A minibinder for ribosomal protein uL30

The starting design was a helical minibinder of 93 residues that laid its third helix against an arginine-rich surface of the target, large ribosomal subunit protein uL30 from an unclassified Methanothrix. All structures and outcomes here are computed predictions, untested by experiment.

Target sequence: MFAVVRLRGEVNLRPEVKDTLAMLRIHRVNHCAVVGENHHYRGMIQKVKDYVAWGKIDDDTLAMLLEKRGRLSGNRRLTEQFLKENTPYRSFREFASAVNSGSASLTDYGIKPIFRLHPARGGLKTTKKTAGQGGDVGFREDLADLIKRMR

Starting binder: HVSKKEAKKIVKAVLKELKKEDPSIYSGKATVKEFKKFLKEVYKEGVSPEEFRERVAGFVDDNAASLHKNIKKLMKDVEDADLDDDDFDDDDQ

Along helix 3, the binder's Glu51, Glu54, Asp61 and Asp62 formed salt bridges with the target's Arg71, Arg116, Arg28 and Lys112, respectively. Binder Glu21 also reached Arg28 from a loop, while binder Arg55 lay against target Asn75 and the like-charged Arg76. Each mutant was made from, and compared with, the best design at that point, the parent sequence.

1. Changing leucine 18 to methionine was predicted to be neutral. In helix 1, the leucine had only grazed target Arg28, and methionine found no lasting contact. Binder Arg55 lost its hydrogen bond to the backbone of target Gly74 at no evident cost. The parent sequence stayed.

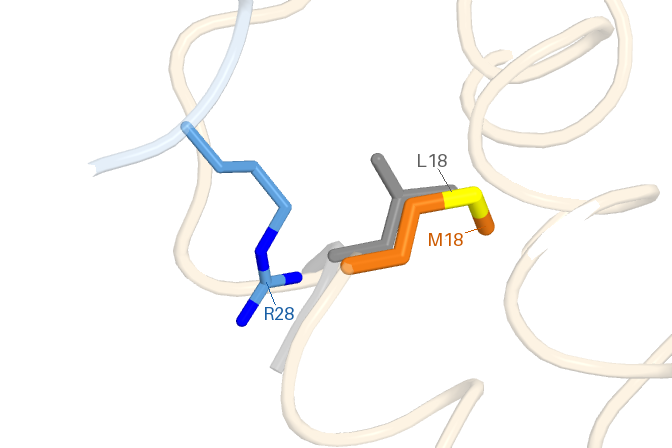
Leucine 18 to methionine near target Arg28, with the old side chain gray, the new one orange and the target blue. Throughout, dashed lines are the polar contacts of just the one model drawn; some don't hold up in repeat predictions, and the text doesn't count them.

2. With serine 27 to valine, phenylalanine 38 to valine, glutamate 54 to lysine and glycine 58 to alanine, the predicted grip was looser. No reliable pose emerged, and the edits were dropped. Glu54 had held target Arg116 by a salt bridge and a backbone hydrogen bond, whereas the other positions made only glancing contact. Facing that arginine with a positive charge was the likeliest cause, although it was not isolated.

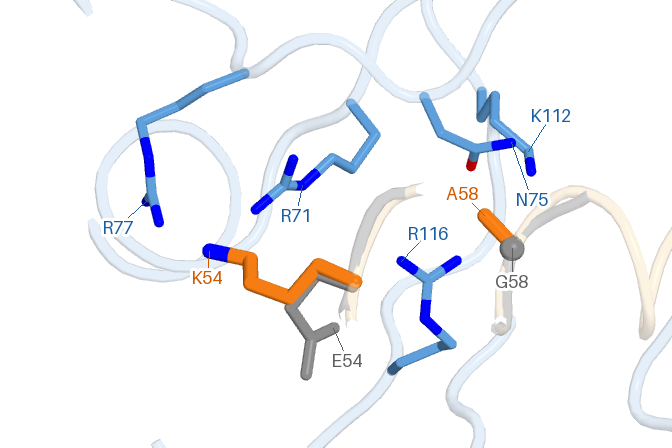
Glutamate 54 to lysine and glycine 58 to alanine, overlaid on the parent's pose near target Asn75, Lys112 and Arg116.

3. The mutant combining glutamate 21 to aspartate, tyrosine 26 to glutamate, glutamate 54 to arginine and arginine 55 to glutamate was predicted to be worse than the parent sequence. It could not be placed with confidence and was discarded. Tyr26 had no stable contact to lose, but the acid paired with target Arg28 became shorter, and the one paired with target Arg116 again became a base. An acid next door at 55 apparently could not compensate.

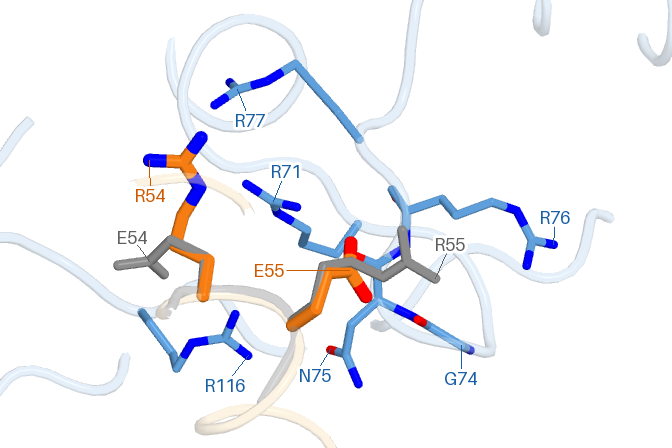
Arginine 55 to glutamate and glutamate 54 to arginine, overlaid on the parent's pose near target Arg71, Arg76 and Arg116.

4. Aspartate 22 to serine appeared to have no effect on predicted binding. This loop residue went from brushing target Val11 and Asn12 to brushing Lys18, so little seemed to depend on it in this pose. Aspartate was retained.

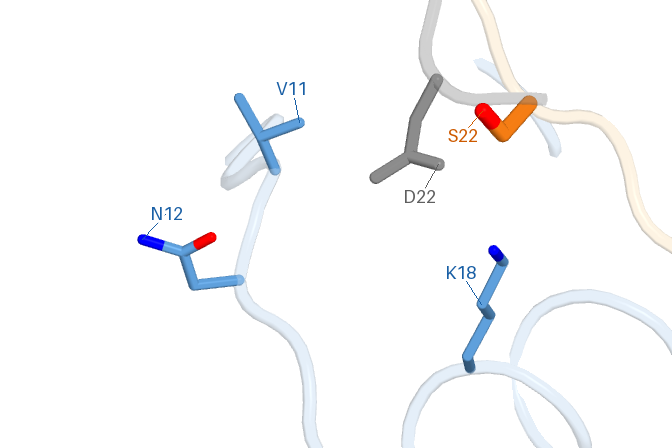
Aspartate 22 to serine, with target Val11, Asn12 and Lys18.

5. When glycine 58 was changed to threonine, the modelled complex was weaker. The glycine lay on helix 3, just within reach of target Asn75, Lys112 and Arg116. A branched side chain may have crowded that approach, though the mutant gave no dependable pose to show it. Glycine stayed.

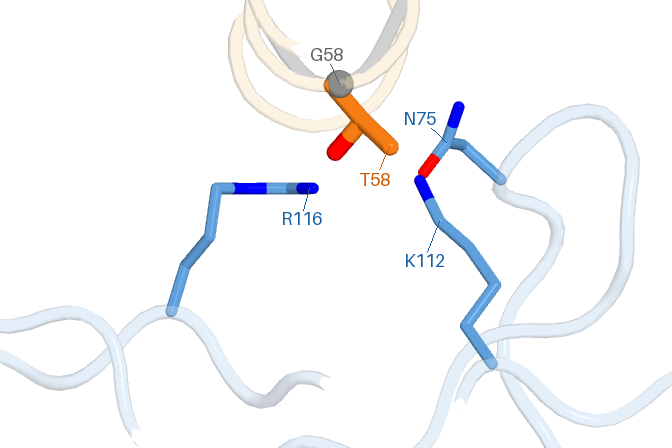
Glycine 58 to threonine, overlaid on the parent's pose near target Asn75, Lys112 and Arg116.

6. Phenylalanine 38 to tyrosine was a predicted improvement. The ring on helix 2 had merely skimmed target Gly74, and tyrosine made a hydrogen bond to that residue's backbone, while binder Arg55 gave up its own. The added hydroxyl probably let a ring that was already well placed fasten helix 2 to the target loop. This became the parent sequence.

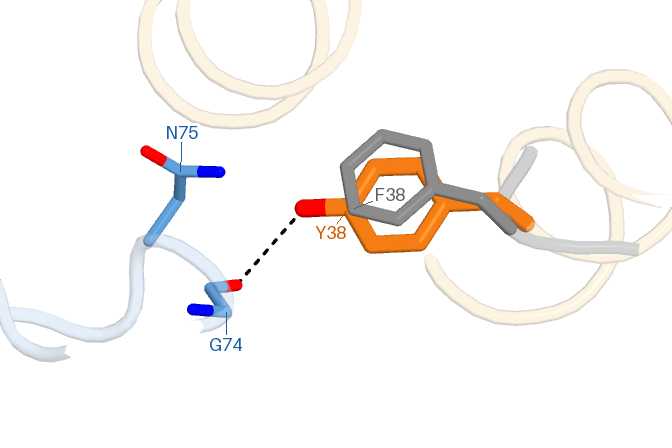
Phenylalanine 38 to tyrosine, with target Gly74 and Asn75.

7. With leucine 18 to methionine, glutamate 21 to tryptophan, glutamate 45 to aspartate and alanine 57 to glutamate, the computed grip was tighter. Trp21 rested against target Arg28 in place of a salt bridge, a plausible exchange because aromatic rings pair well with arginine. Asp45 preserved a bridge to target Arg76, Glu57 turned a faint contact with target Arg116 into a salt bridge, and Met18 had no steady partner. Elsewhere, binder Asp61 traded its bridge to Arg28 for a hydrogen bond to target His27, and binder Arg55 left target Asn75 and came near Arg71. No single edit could be credited, and all were carried forward.

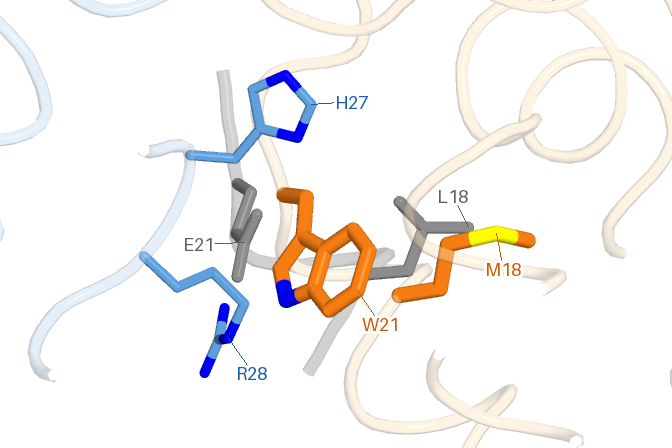
Glutamate 21 to tryptophan and leucine 18 to methionine, with target His27 and Arg28.

8. Set against the parent sequence, tyrosine 26 to glutamine, aspartate 45 to tryptophan, arginine 55 to histidine and phenylalanine 59 to serine together were predicted to be far worse. Tyr26 had leaned on target His27, Asp45 and Arg55 had both engaged target Arg76, and Phe59 had lightly touched target Asn75. With aromatic packing and a salt bridge edited at once, and no trustworthy pose, the blame could not be divided. The mutant was set aside.

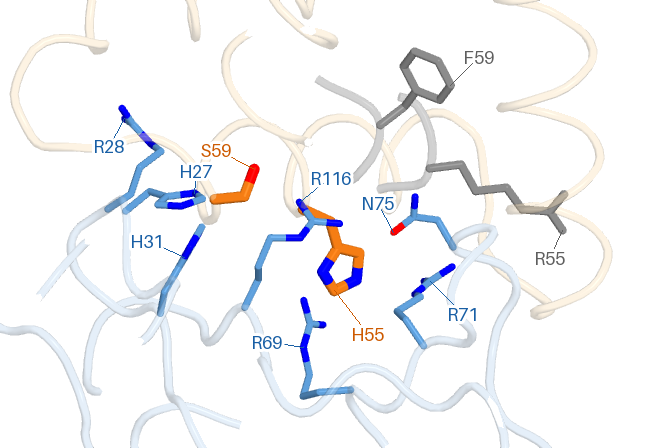
Arginine 55 to histidine and phenylalanine 59 to serine, overlaid on the parent's pose with target His27, Arg71 and Asn75 among the residues shown.

9. Glutamate 51 to glutamine, glutamate 54 to alanine, glutamate 57 to aspartate and aspartate 61 to glycine appeared to impair predicted binding severely. On the target, these acids had engaged Arg71, Arg69, Arg116 and His27. Stripping so much negative charge from helix 3 probably spoiled its match to the basic surface. No convincing pose remained, and the parent sequence stood.

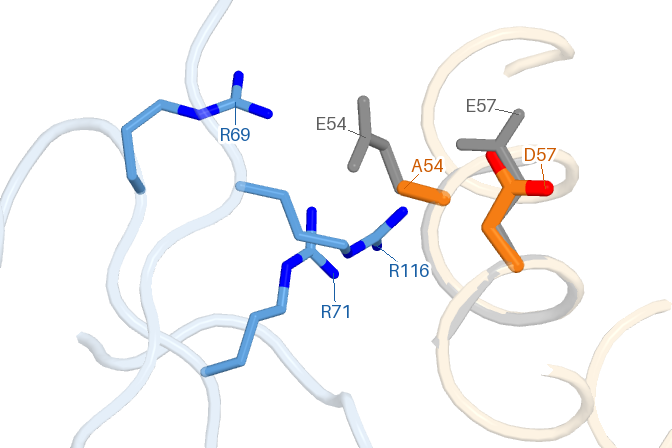
Glutamate 54 to alanine and glutamate 57 to aspartate, overlaid on the parent's pose near target Arg69, Arg71 and Arg116.

10. When aspartate 45 was changed to histidine, the modelled complex was much weaker. The salt bridge from helix 2 to target Arg76 vanished, and histidine, usually uncharged, made no lasting contact in its place. Binder Arg55 also moved away from Arg76, and binder Asp61 lost its hydrogen bond to target His27, suggesting that the bridge helped seat the wider interface. Aspartate was kept.

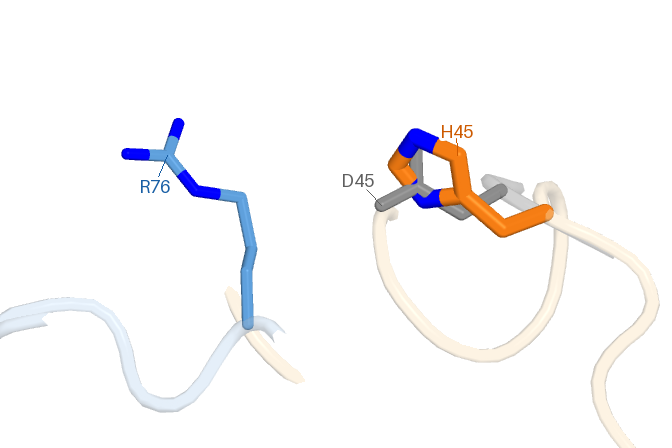
Aspartate 45 to histidine, with target Arg76.

11. Valine 42 to alanine came out as a predicted improvement. Neither residue made steady contact with the target, so the contacts did not explain it. Alanine favors helices more than valine does and may have steadied helix 2 between Tyr38 and Asp45. The edit joined the parent sequence.

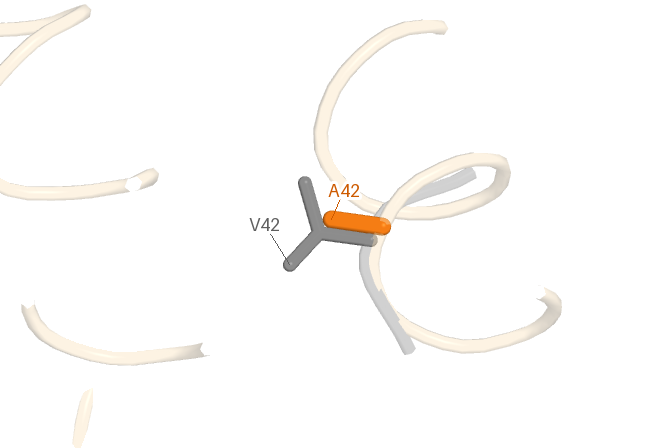
Valine 42 to alanine, with no target residue close enough to draw.

12. With glutamate 51 to isoleucine, the predicted grip was far looser. The glutamate on helix 3 had paired with target Arg71, which a hydrocarbon side chain cannot do, and the mutant had no reliable pose. Because the edit came alone, it pointed strongly to this salt bridge as an anchor. Glutamate stayed.

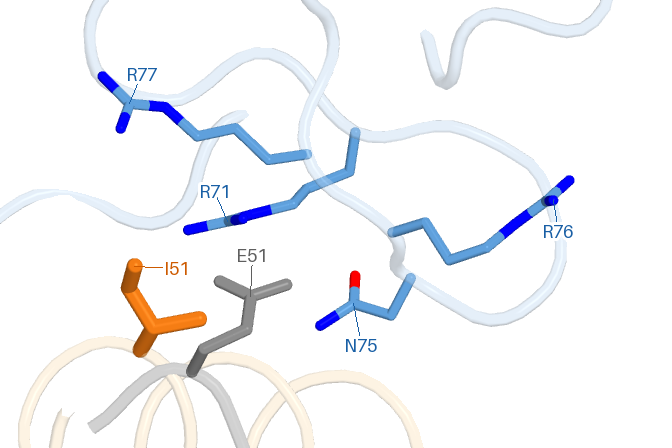
Glutamate 51 to isoleucine, with target Arg71, Asn75, Arg76 and Arg77.

13. Histidine 68 to phenylalanine was computed to be about equivalent to the parent sequence. The position lay farther along helix 3 than the contacting acids, and neither ring engaged the target consistently. The mutant was not adopted.

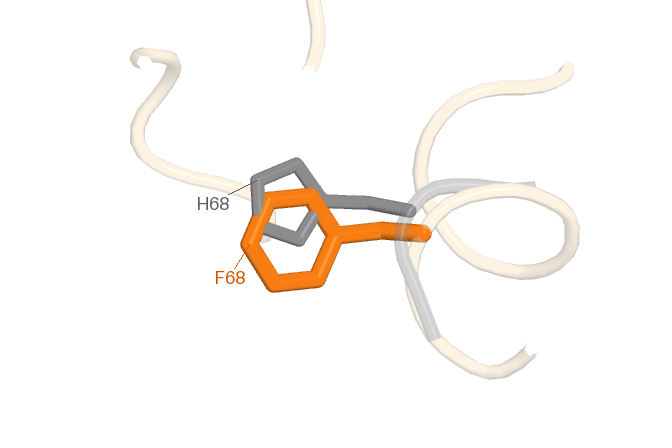
Histidine 68 to phenylalanine, with no target residue near enough to show.

14. Proline 23 to valine, histidine 68 to phenylalanine and isoleucine 71 to leucine appeared to improve predicted binding. None of these positions held the target before or after, but binder Ile25 now nestled against target Ala22, while binder Tyr26 gained a hydrogen bond and Asp61 regained a salt bridge, both to target Arg28. Removing the proline may have let its loop settle closer. Phe68 alone had been neutral, but a contribution from the helix 3 edits could not be excluded. All were carried forward.

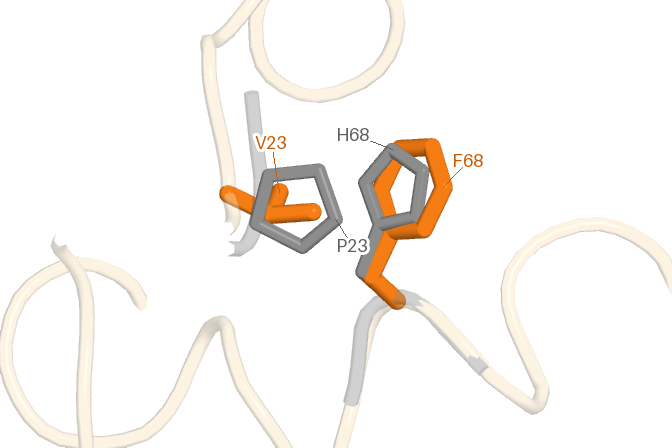
Proline 23 to valine and histidine 68 to phenylalanine, with no target residue within drawing range.

15. When aspartate 22 to serine, aspartate 61 to glutamate and aspartate 62 to serine were introduced, the modelled complex was much weaker. It lacked a credible pose and was dropped. Asp61 had engaged target His27 and Arg28, and Asp62 target Asn75 and Lys112, so lengthening one acid and removing the other may have unseated this stretch of helix 3. Serine at 22 had been harmless earlier, but Asp22 now lay against target Val11 and bridged to Lys18, so that edit could also have mattered.

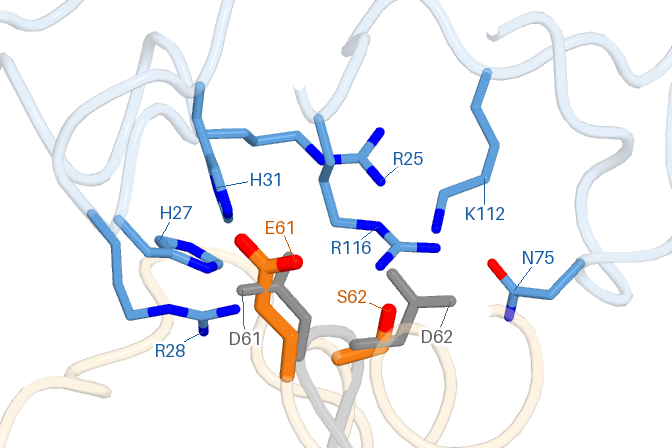
Aspartate 62 to serine and aspartate 61 to glutamate, overlaid on the parent's pose near target His27, Arg28, Asn75 and Lys112.

16. Histidine 1 to glutamine was a neutral change in the prediction. Neither side chain at the binder's amino terminus kept contact with the target, and the parent sequence was unchanged.

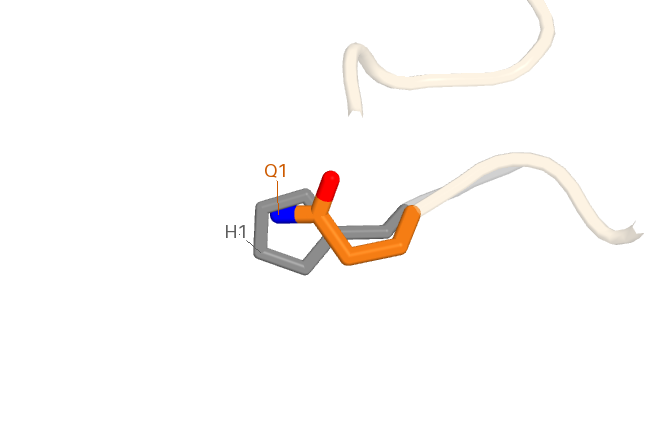
Histidine 1 to glutamine, with no target residue close enough to draw.

17. With aspartate 45 to glutamate, the expected grip was about as tight as before. The longer acid kept the salt bridge to target Arg76. Taken with the histidine result, this suggested that charge mattered more here than reach. Aspartate remained.

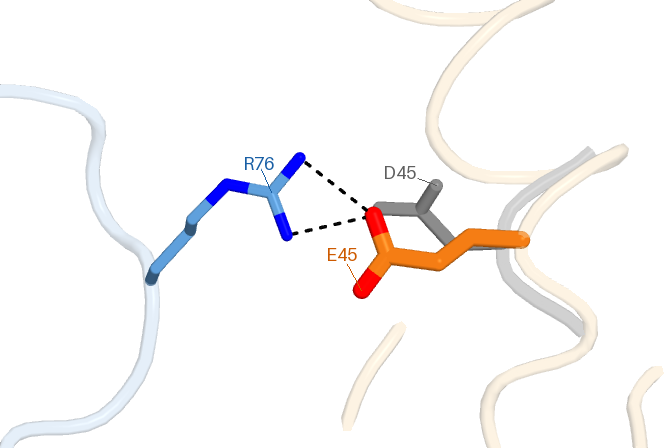
Aspartate 45 to glutamate, with target Arg76.

The best design was mutant 14, which had a confidently modelled interface and was predicted to be far better than the start. It carried Met18, Trp21, Val23, Tyr38, Ala42, Asp45, Glu57, Phe68 and Leu71.

Final binder: HVSKKEAKKIVKAVLKEMKKWDVSIYSGKATVKEFKKYLKEAYKDGVSPEEFRERVEGFVDDNAASLFKNLKKLMKDVEDADLDDDDFDDDDQ

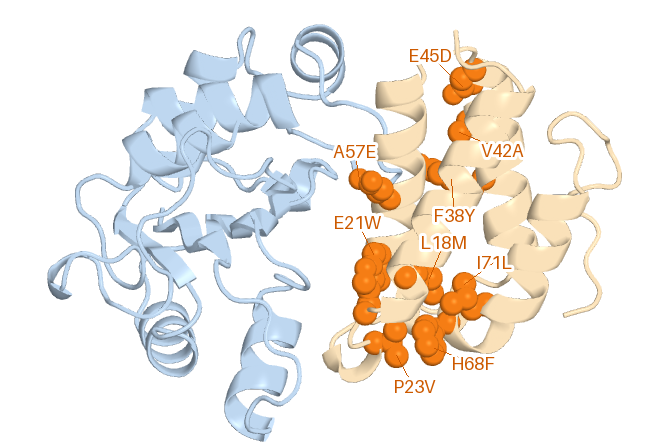
The final complex, with the target pale blue, the binder pale orange and side chains that differ from the start as orange spheres.

Above all, the predictions favored acids facing this target's basic side chains. Single edits supported aspartate or glutamate at binder position 45 for target Arg76, and glutamate at 51 for target Arg71. Combined edits gave less direct support to Glu54 for target Arg69 and Arg116, Asp61 for target His27 and Arg28, and Asp62 for target Asn75 and Lys112. Glu57 was less clearly needed, since its bridge was not among the final contacts.

Around these acids, the predictions favored Tyr38 bonding to the backbone of target Gly74, and a binder loop that brought the aromatic Trp21 and Tyr26 to target Arg28, the hydrophobic Ile25 to target Ala22, and the polar Asp22 and Ser24 to target Lys18. Away from direct contact, alanine was preferred to valine at 42. The changes to avoid were removing the acids at 45 or 51, replacing Gly58 with something as bulky as threonine and, probably, putting a positive charge at 54.